The target is the thiamine biosynthesis protein ThiS from Ruminobacter: MIVFVNDEKVETSASSLEELLSGLQGLPEYYSVAVNDEIVPRGTYASCVLKENDCITVFAFMQGG

The starting binder is an antibody Fv: VH: QVQLVQSGAEVKKPGASVKVSCKAFGYTSRGYSIHWVRQAPGQGLEWVGWISLNRDHSNYAQKFQGRVTMTRDTSISTAYMELSRLRSDDTAVYYCARRLPGHPSLAIWGQGTMVTVSS VL: DIQMTQSPSSVSASVGDRVTIACRASESIEFFLNWYQQRPGKAPQLLIYAASNLQSGVPSRFSGSGSGTDFTLTINSLQPEDFATYYCQQYISGNTTFGGGTKLEIK

Computed backbone of the complex, before any changes:
């Protein structure tokens, strides 16, 4: 299926957000995720089912030094 | 350059409905939500809801459930908010706003649409 | 819904002063907190995202801090253009909410 990660087209066989994220390269050490502008709680990525043309936004947390 | 341009001011009587439009310019990306936020005169910002542009999905603040409908026409990059059964305390400026790609926050705001509800 | 409480509701200050504005969430919102500036008659403008990240083009005299339930916006050395109303916003859930605002007035 086709999804969009930070506006970049991604072709994937993943069915869940967890699967998609595990296959991505270059993710920041600490991040959060929204699917179609809805924040996905971190413990629920495996239960978040992807659909064709979903827009996934990955954003970094700010970290203390 | 990304812009959101809203429809013009509206004057309505109590009990009527209003439909405000929000047209996006300067994007090629899709899959963004349009958020609607209102501000009564002299008051703070109040979130009304959002509509996804790539799915037929919307989410409304509980206060507006049953009175607000958000729709879209992706062929003209336009989102709509319709508020029904208007009452005087619905008088406000209504803003549309959205995220930029990869950005967690509402970075792009429309100019606002004044909706006045008076008898 | 998560309640966002801002304090104070208004503050009077002089150019050059340091001002601190507080925002408290009714439950943990981790770092999912934005700050907006709104000048009279204008749409809000994003200042700070993810509690402490300065939006592009925002002067370095603005800073944000906090996590969990307690958050602070600080403006060092106020300028005339900083007299405006400031809003926090949580976005940890699909139903985002704003604080009640803090009006910053010239003394």
């Amino acid at each position: 299926m086709i999804v969009f990660v930070n506006d970049e087209k991604v072709e994937t066989s993943a069915s869940s957000l967890e699967e998609l994220l595990s296959g991505l390269q270059g993710l920041p050490e600490y991040y959060s995720v929204a699917v179609n502008d809805e924040i996905v709680p971190r413990g629920t990525y495996a239960s978040c089912v992807l659909k064709e043309n979903d827009c996934i936004t990955v954003f970094a947390f700010m970290q203390g030094g | 350059q990304v812009q959101l341009v809203q429809s013009g001011a509206e004057v309505k009587k109590p009990g009527a409905s209003v439909k405000v439009s929000c047209k996006a310019f300067g994007y090629t990306s899709r899959g963004y939500s349009i958020h609607w936020v209102r501000q009564a005169p002299g008051q703070g910002l109040e979130w009304v809801g959002w509509i996804s542009l790539n799915r037929d999905h919307s989410n409304y603040a509980q206060k507006f459930q049953g009175r607000v409908t958000m729709t879209r026409d992706t062929s003209i990059s336009t989102a709509y908010m319709e508020l029904s059964r208007l009452r005087s305390d619905d008088t406000a400026v209504y803003y549309c706003a959205r995220r930029l790609p990869g950005h967690p926050s509402l970075a792009i705001w429309g100019q606002g649409t004044m909706v006045t509800v008076s008898s | 819904d998560i309640q966002m409480t801002q304090s104070p509701s208004s503050v009077s200050a002089s150019v050059g002063d340091r001002v601190t504005i507080a925002c408290r969430a009714s439950e943990s919102i981790e770092f999912f907190l934005n700050w907006y500036q709104q000048r009279p008659g204008k749409a809000p403008q994003l200042l700070i995202y993810a509690a402490s990240n300065l939006q592009s083009g925002v002067p370095s005299r603005f800073s944000g801090s906090g996590s969990g339930t307690d958050f602070t916006l600080t403006i060092n050395s106020l300028q005339p253009e900083d007299f405006a109303t400031y809003y926090c916003q949580q976005y940890i859930s699909g139903n985002t909410t704003f604080g009640g605002g803090t009006k910053l007035e010239i003394k």

Numbering runs sequentially along each chain. Binder residues carry VH or VL, and all others are the target's. The site spans strands and loops, where VH initially meets Phe4, Asp7, Asp37, Phe59 and the stretch from Lys51 to Cys55, while VL meets Ser32, Ile39, Arg42 and Phe61. All structures and binding changes here are computed, not measured. Each mutant makes one swap in the parent, the best design so far.

## VL E30D

If VL E30D goes into CDR-L1, is the complex more or less stable? About equally stable, by prediction, so the parent stays. VL Glu30 forms a salt bridge with Arg42, whereas the shorter aspartate has no lasting contact. That bridge seems to contribute little.

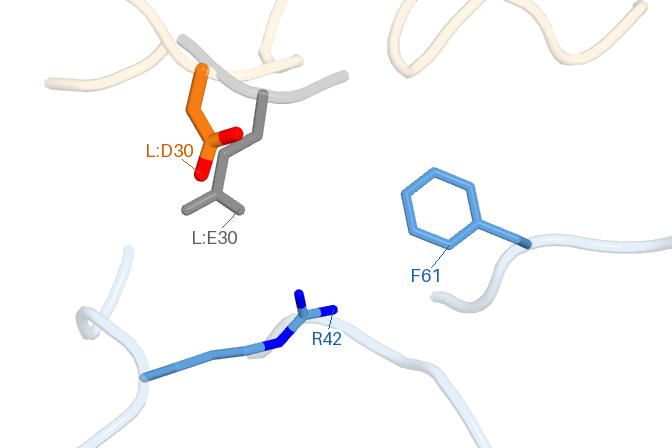
VL E30D with Arg42 and Phe61, showing the old side chain in gray, the new in orange and target residues in blue. Dashes in these pictures mark polar contacts in a single prediction; the text goes by what most predictions agree on, which may be fewer bonds.

## VL F32R

If VL F32R is the only difference from the parent, does binding stay the same? No, it is predicted to decrease, and the swap is dropped. In CDR-L1, VL Phe32 rests against Ser32 and Ile39. The mutant cannot be placed reliably, but a charged side chain plausibly makes a poor substitute for a ring beside hydrophobic Ile39.

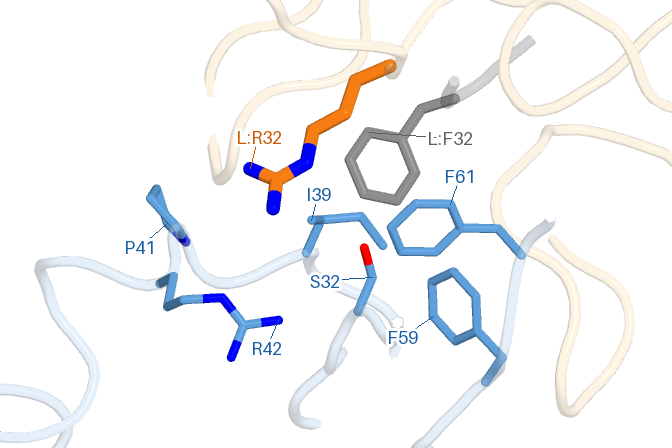
VL F32R with Ser32, Ile39, Pro41, Arg42, Phe59 and Phe61.

## VH P101K

Suppose we need a binder at least as good as the parent. Does VH P101K clear that bar? Yes, it is a predicted match, though a tie leaves the parent in place. In CDR-H3, VH Pro101 lies against Asp7. Lysine keeps that contact and adds a salt bridge, while VH Arg99 gains contact with Phe59 and VL Ala50 with Phe61. The cost of ordering and desolvating lysine may cancel these gains.

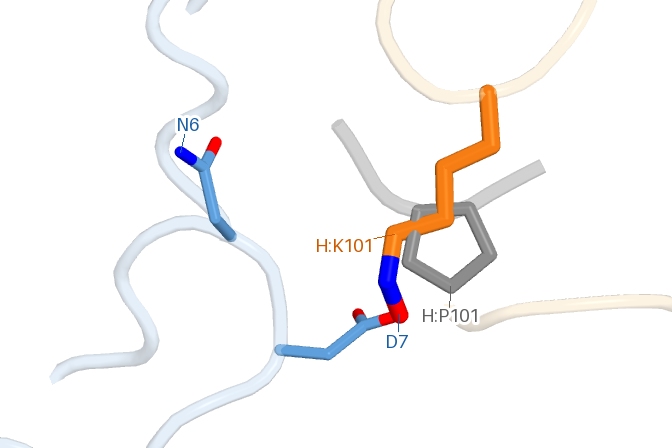
VH P101K with Asn6 and Asp7.

## VH S33L

With VH S33L in CDR-H1, is the complex more or less stable? Far more stable in the model, and this mutant becomes the parent. VH Ser33 hydrogen-bonds to Asp37 through both side chain and backbone. Leucine gives up those bonds and nestles against Asn36, Asp37 and Cys55.

The binder also shifts: VH Ser29 now hydrogen-bonds to the Asp7 backbone, VH Tyr32 leans on Asp7, and VH His35 hydrogen-bonds to Asp37. The gain probably reflects both broader packing and this new seating, which gives Asp37 a replacement polar partner.

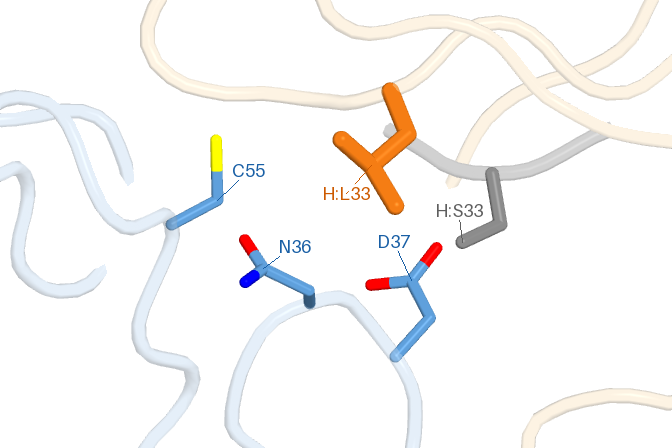
VH S33L with Asn36, Asp37 and Cys55.

## VH P104I

Does binding hold steady with VH P104I alone? No, predicted binding falls, and the parent stays. VH Pro104 in CDR-H3 sits against Phe59. Isoleucine keeps that contact and also reaches Asp37, so more contact is not necessarily better. Proline's ring may hold the loop in a useful shape.

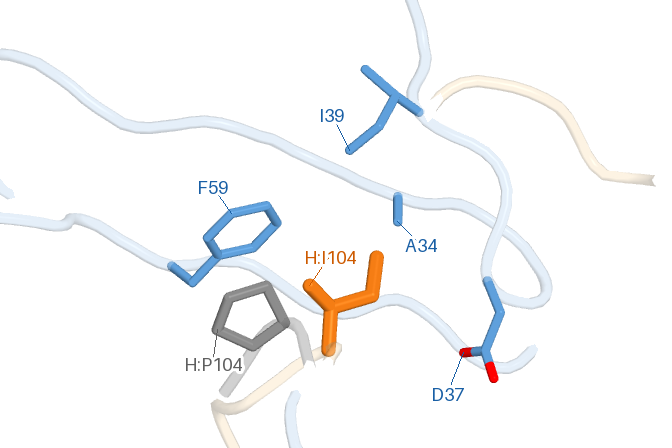
VH P104I with Ala34, Asp37, Ile39 and Phe59.

## VL G94M

Is the VL G94M mutant at least as good as the parent? No, it is predicted to fall far short and is set aside. VL Gly94 in CDR-L3 only grazes Glu38, and the mutant has no trustworthy placement to explain the loss. The loop may need glycine's small size or backbone freedom.

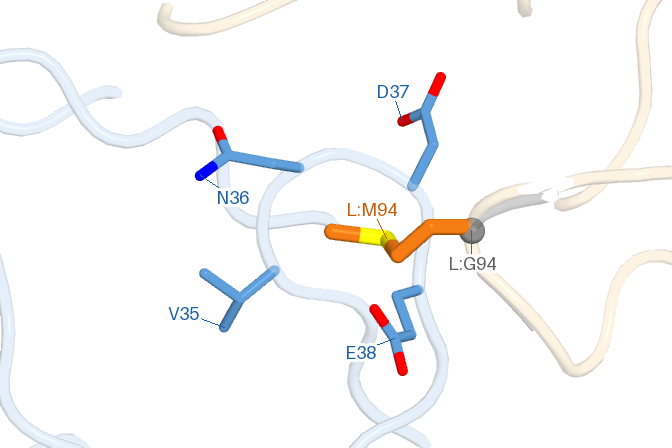
VL G94M laid onto the parent's pose, with Val35, Asn36, Asp37 and Glu38.

## VH S29R

Does putting VH S29R into CDR-H1 make the complex more or less stable? Much less stable, as computed, so serine stays. VH Ser29 touches Asp7 and hydrogen-bonds to its backbone, while arginine finds no steady partner.

The binder moves, losing the contacts of VH Tyr32 with Asp7, VH Leu33 with Asn36 and VH His35 with Asp37. In exchange, VH Arg30 forms a salt bridge with Asp7, the VH Leu33 backbone bonds to Asp37, and VL Phe31 meets Arg42. These apparently cannot replace the arrangement that a small polar residue supports.

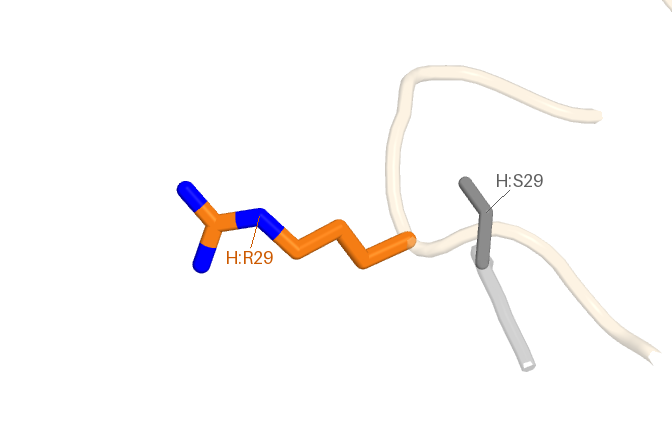
VH S29R with the old binder laid onto the new pose and no target residue near enough to draw.

## VL N53F

If only VL N53F is introduced, is binding unchanged? No, modelled binding drops sharply, and the swap is discarded. VL Asn53 in CDR-L2 just brushes Met62. Phenylalanine presses against Phe61 and Met62, a reasonable hydrophobic match, but the binder repositions.

VH Arg30 gains contact with Phe4 and Cys55, and the VH Leu33 backbone bonds to Asp37. Meanwhile VH Ser29 loses its bond to Asp7, VH Tyr32 leaves Asp7, and VH Leu33 leaves Asn36. The local gain seems to cost a better fit elsewhere.

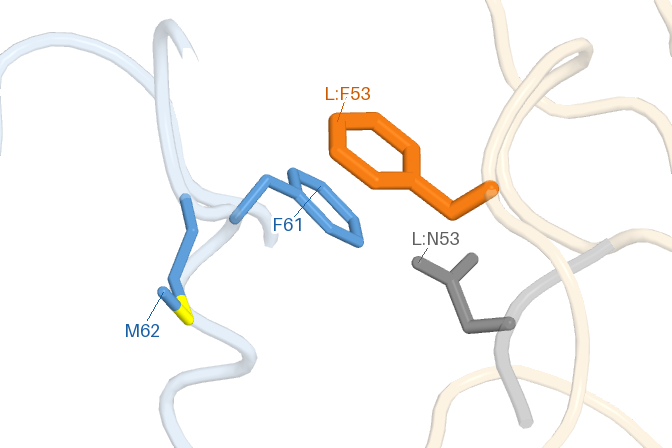
VL N53F with Phe61 and Met62.

## VH P104E

With the parent as the bar, does VH P104E clear it? No, it falls short in the prediction, and proline stays. Glutamate still touches Phe59, but VH Arg99 loses a hydrogen bond to Thr57. Since both a hydrophobic and an acidic replacement fare worse, proline's shape is probably what matters.

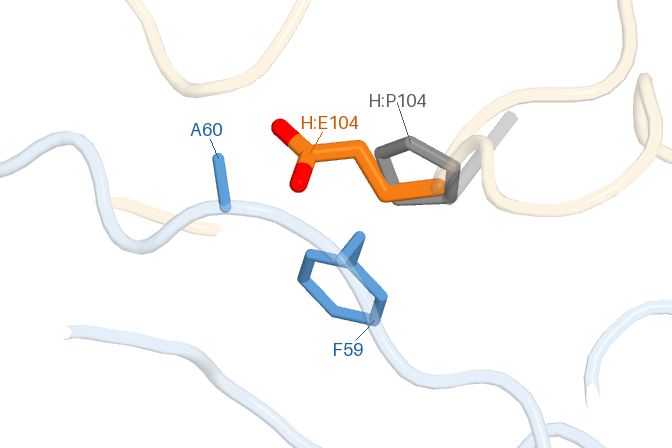
VH P104E with Phe59 and Ala60.

## VH G102W

If VH G102W enters CDR-H3, is the complex more or less stable? Far less stable, by prediction, so the parent stands. VH Gly102 skims Asn6, Thr57, Val58 and Phe59, while tryptophan lies against Asn6, Leu27, Pro28 and Val58. The added contacts do not explain the loss, though crowding or loop strain might.

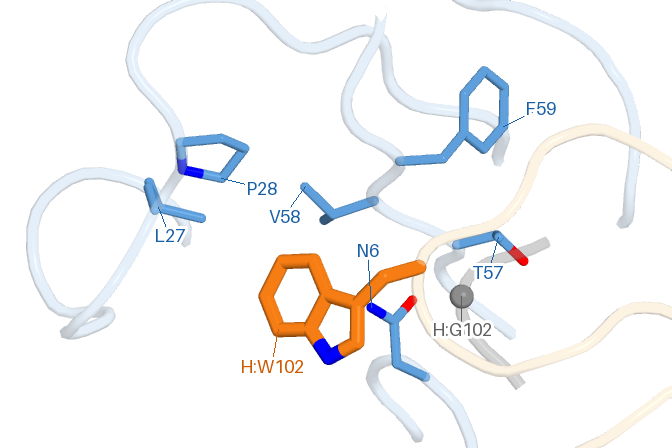
VH G102W with Asn6, Leu27, Pro28, Thr57, Val58 and Phe59.

## VL Y91I

With VL Y91I as the sole change, does binding remain the same? Yes, it is expected to be about the same, and the parent is kept. VL Tyr91 in CDR-L3 rests on Ile39, whereas isoleucine makes only glancing contact with Asp37 and Ile39. This ring appears dispensable.

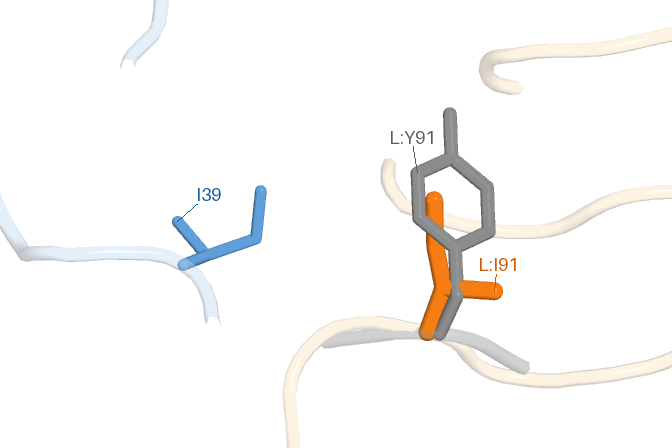
VL Y91I with Ile39.

## VH R99F

Does VH R99F at least equal the parent? No, it is computed to be far worse and is dropped. VH Arg99 in CDR-H3 forms a salt bridge with Asp37 and touches and hydrogen-bonds to Thr57. Phenylalanine can make neither bond and holds no steady contact.

The binder shifts, again losing the VH Ser29 bond and VH Tyr32 contact at Asp7, and the VH Leu33 contact at Asn36. VH Arg30 meets Phe4 and the VH Leu33 backbone bonds to Asp37, but these seem poor compensation for a charged anchor.

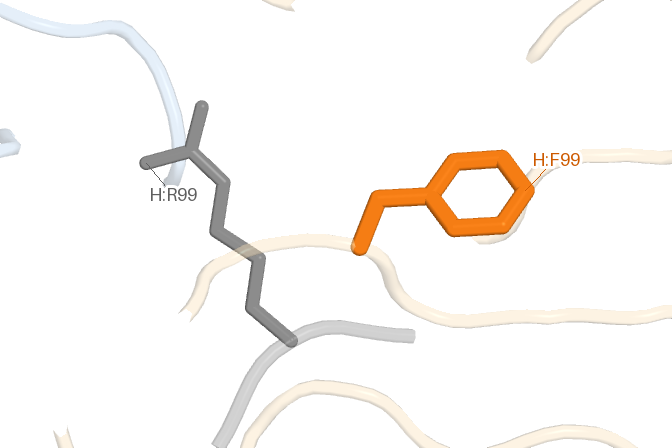
VH R99F with the old binder laid onto the new pose and no target residue near enough to draw.

## VH N54A

Is the complex more or less stable with VH N54A in CDR-H2? More stable in the model, making this the new parent. Like VH Asn54, alanine sits against Phe4 and Asn53, and it adds a backbone hydrogen bond to Asn53. The smaller side chain may let the loop settle better, even though VH Tyr32 slips off Asp7 and VH Arg55 loses a bond to the Glu52 backbone.

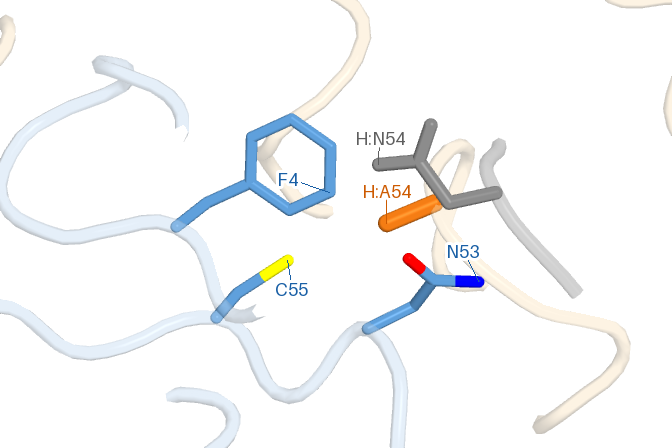
VH N54A with Phe4, Asn53 and Cys55.

## VH R55S

If VH R55S is the only difference, does binding stay the same? No, it is predicted to increase, and the swap is carried forward. VH Arg55 in CDR-H2 forms a salt bridge with Asp54 and lies against Asn53 and the like-charged Lys51. Serine only brushes Glu52 and Asn53.

VH Arg30 gains a hydrogen bond to Asn53, while those from VH Ala54 to Asn53 and VH Arg99 to Thr57 disappear. Relief of repulsion from Lys51 may help outweigh the lost bonds.

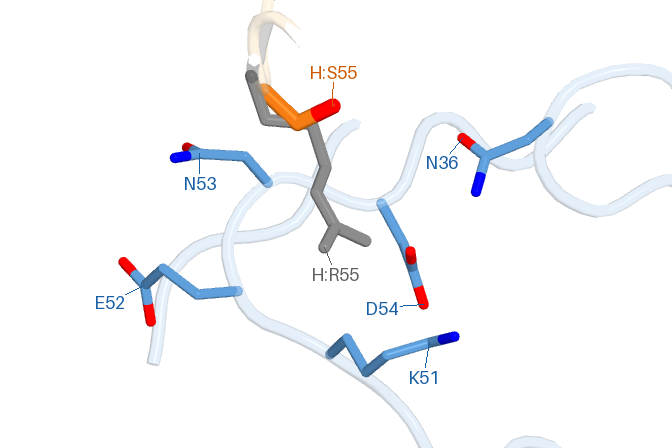
VH R55S with Asn36, Lys51, Glu52, Asn53 and Asp54.

## VH H103M

Does VH H103M meet the parent's standard? Yes, it is a predicted match, so the parent stays. Both histidine and methionine scarcely reach Thr57, suggesting that this CDR-H3 side chain adds little to the interface.

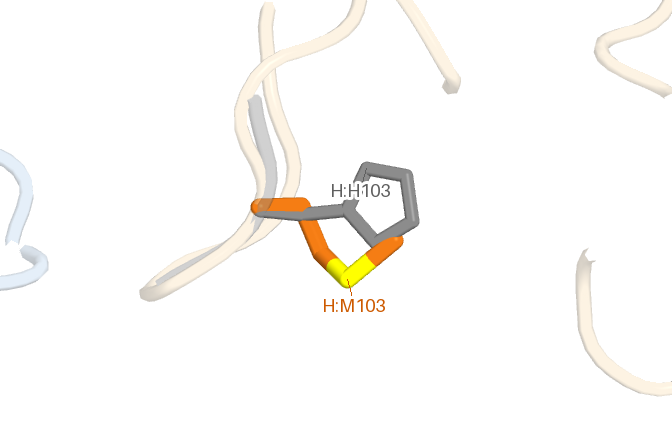
VH H103M, with no target residue near enough to draw.

## VH Y32H

If VH Y32H goes into CDR-H1, does the complex gain or lose stability? Computed stability is about equal, and the swap is not kept. VH Tyr32 now only grazes Asp7 and Cys55. Histidine makes fuller contact with Asp7, apparently too little to matter.

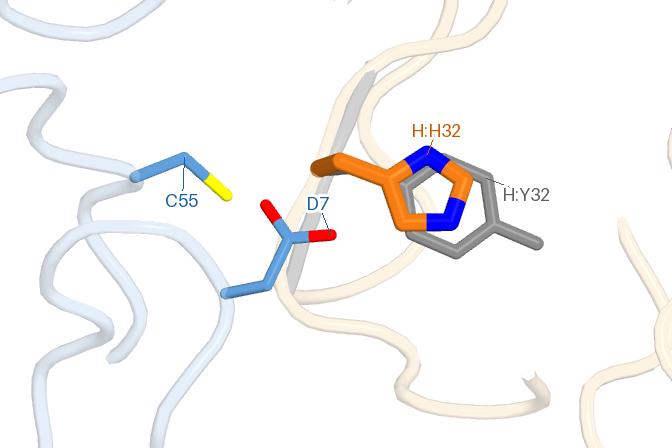
VH Y32H with Asp7 and Cys55.

## VL F32Y

Does VL F32Y alone leave binding the same? Yes, predicted binding is about the same, and the parent remains. Tyrosine keeps the contacts of VL Phe32 with Ser32, Ile39 and Phe59 and adds a hydrogen bond to Ser32. Taken with the arginine mutant, this suggests that the ring matters, while the new bond merely repays the hydroxyl's lost contact with water.

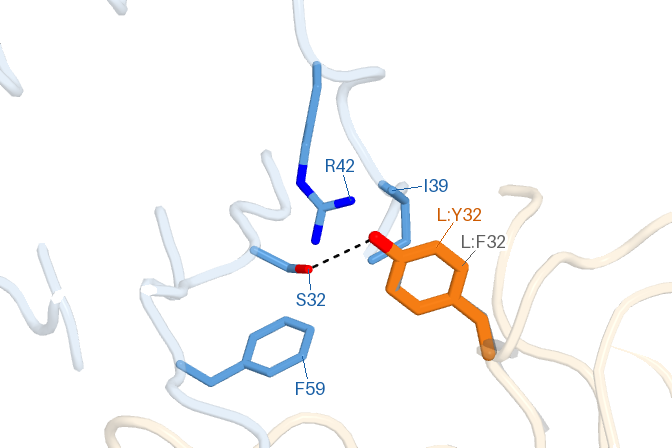
VL F32Y with Ser32, Ile39, Arg42 and Phe59.

## What the predictions favor

The best design carries VH S33L, VH N54A and VH R55S. It has a confidently modelled interface and is predicted to bind far better than the start.

Its sequence is: VH: QVQLVQSGAEVKKPGASVKVSCKAFGYTSRGYLIHWVRQAPGQGLEWVGWISLASDHSNYAQKFQGRVTMTRDTSISTAYMELSRLRSDDTAVYYCARRLPGHPSLAIWGQGTMVTVSS VL: DIQMTQSPSSVSASVGDRVTIACRASESIEFFLNWYQQRPGKAPQLLIYAASNLQSGVPSRFSGSGSGTDFTLTINSLQPEDFATYYCQQYISGNTTFGGGTKLEIK

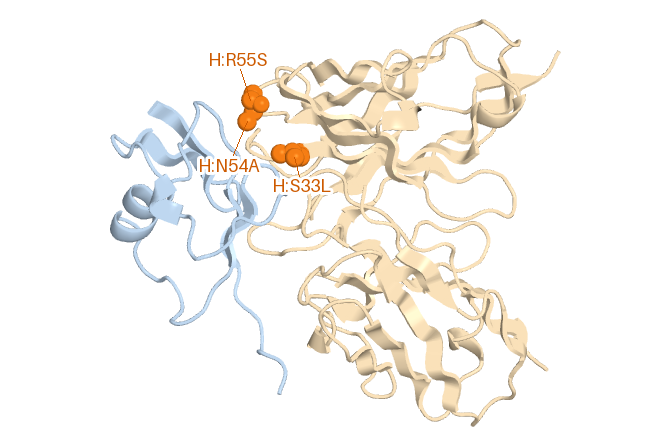
The final complex, with the target in pale blue, the binder in pale orange and side chains that differ from the start as orange spheres.

The predictions favor polar partners for the target's Asp7 and Asp37. Asp37 takes a salt bridge from VH Arg99 and a hydrogen bond from VH His35, with hydrophobic VH Leu33 alongside, spanning Asn36 and Cys55. Asp7 pairs with small, polar VH Ser29 and positive VH Arg98. The hydrophobic surface at Ile39 and Phe59 suits an aromatic ring at VL 32 and proline at VH 104. Near Phe4, Lys51 and Asn53, small uncharged residues are favored at VH 54 and VH 55.

The predictions disfavor bulky replacements for VH Gly102 and VL Gly94, arginine at VH 29 or VL 32, and phenylalanine at VH 99 or VL 53. Above all, they favor preserving the fit around Asp7, Asn36 and Asp37 over adding contacts elsewhere.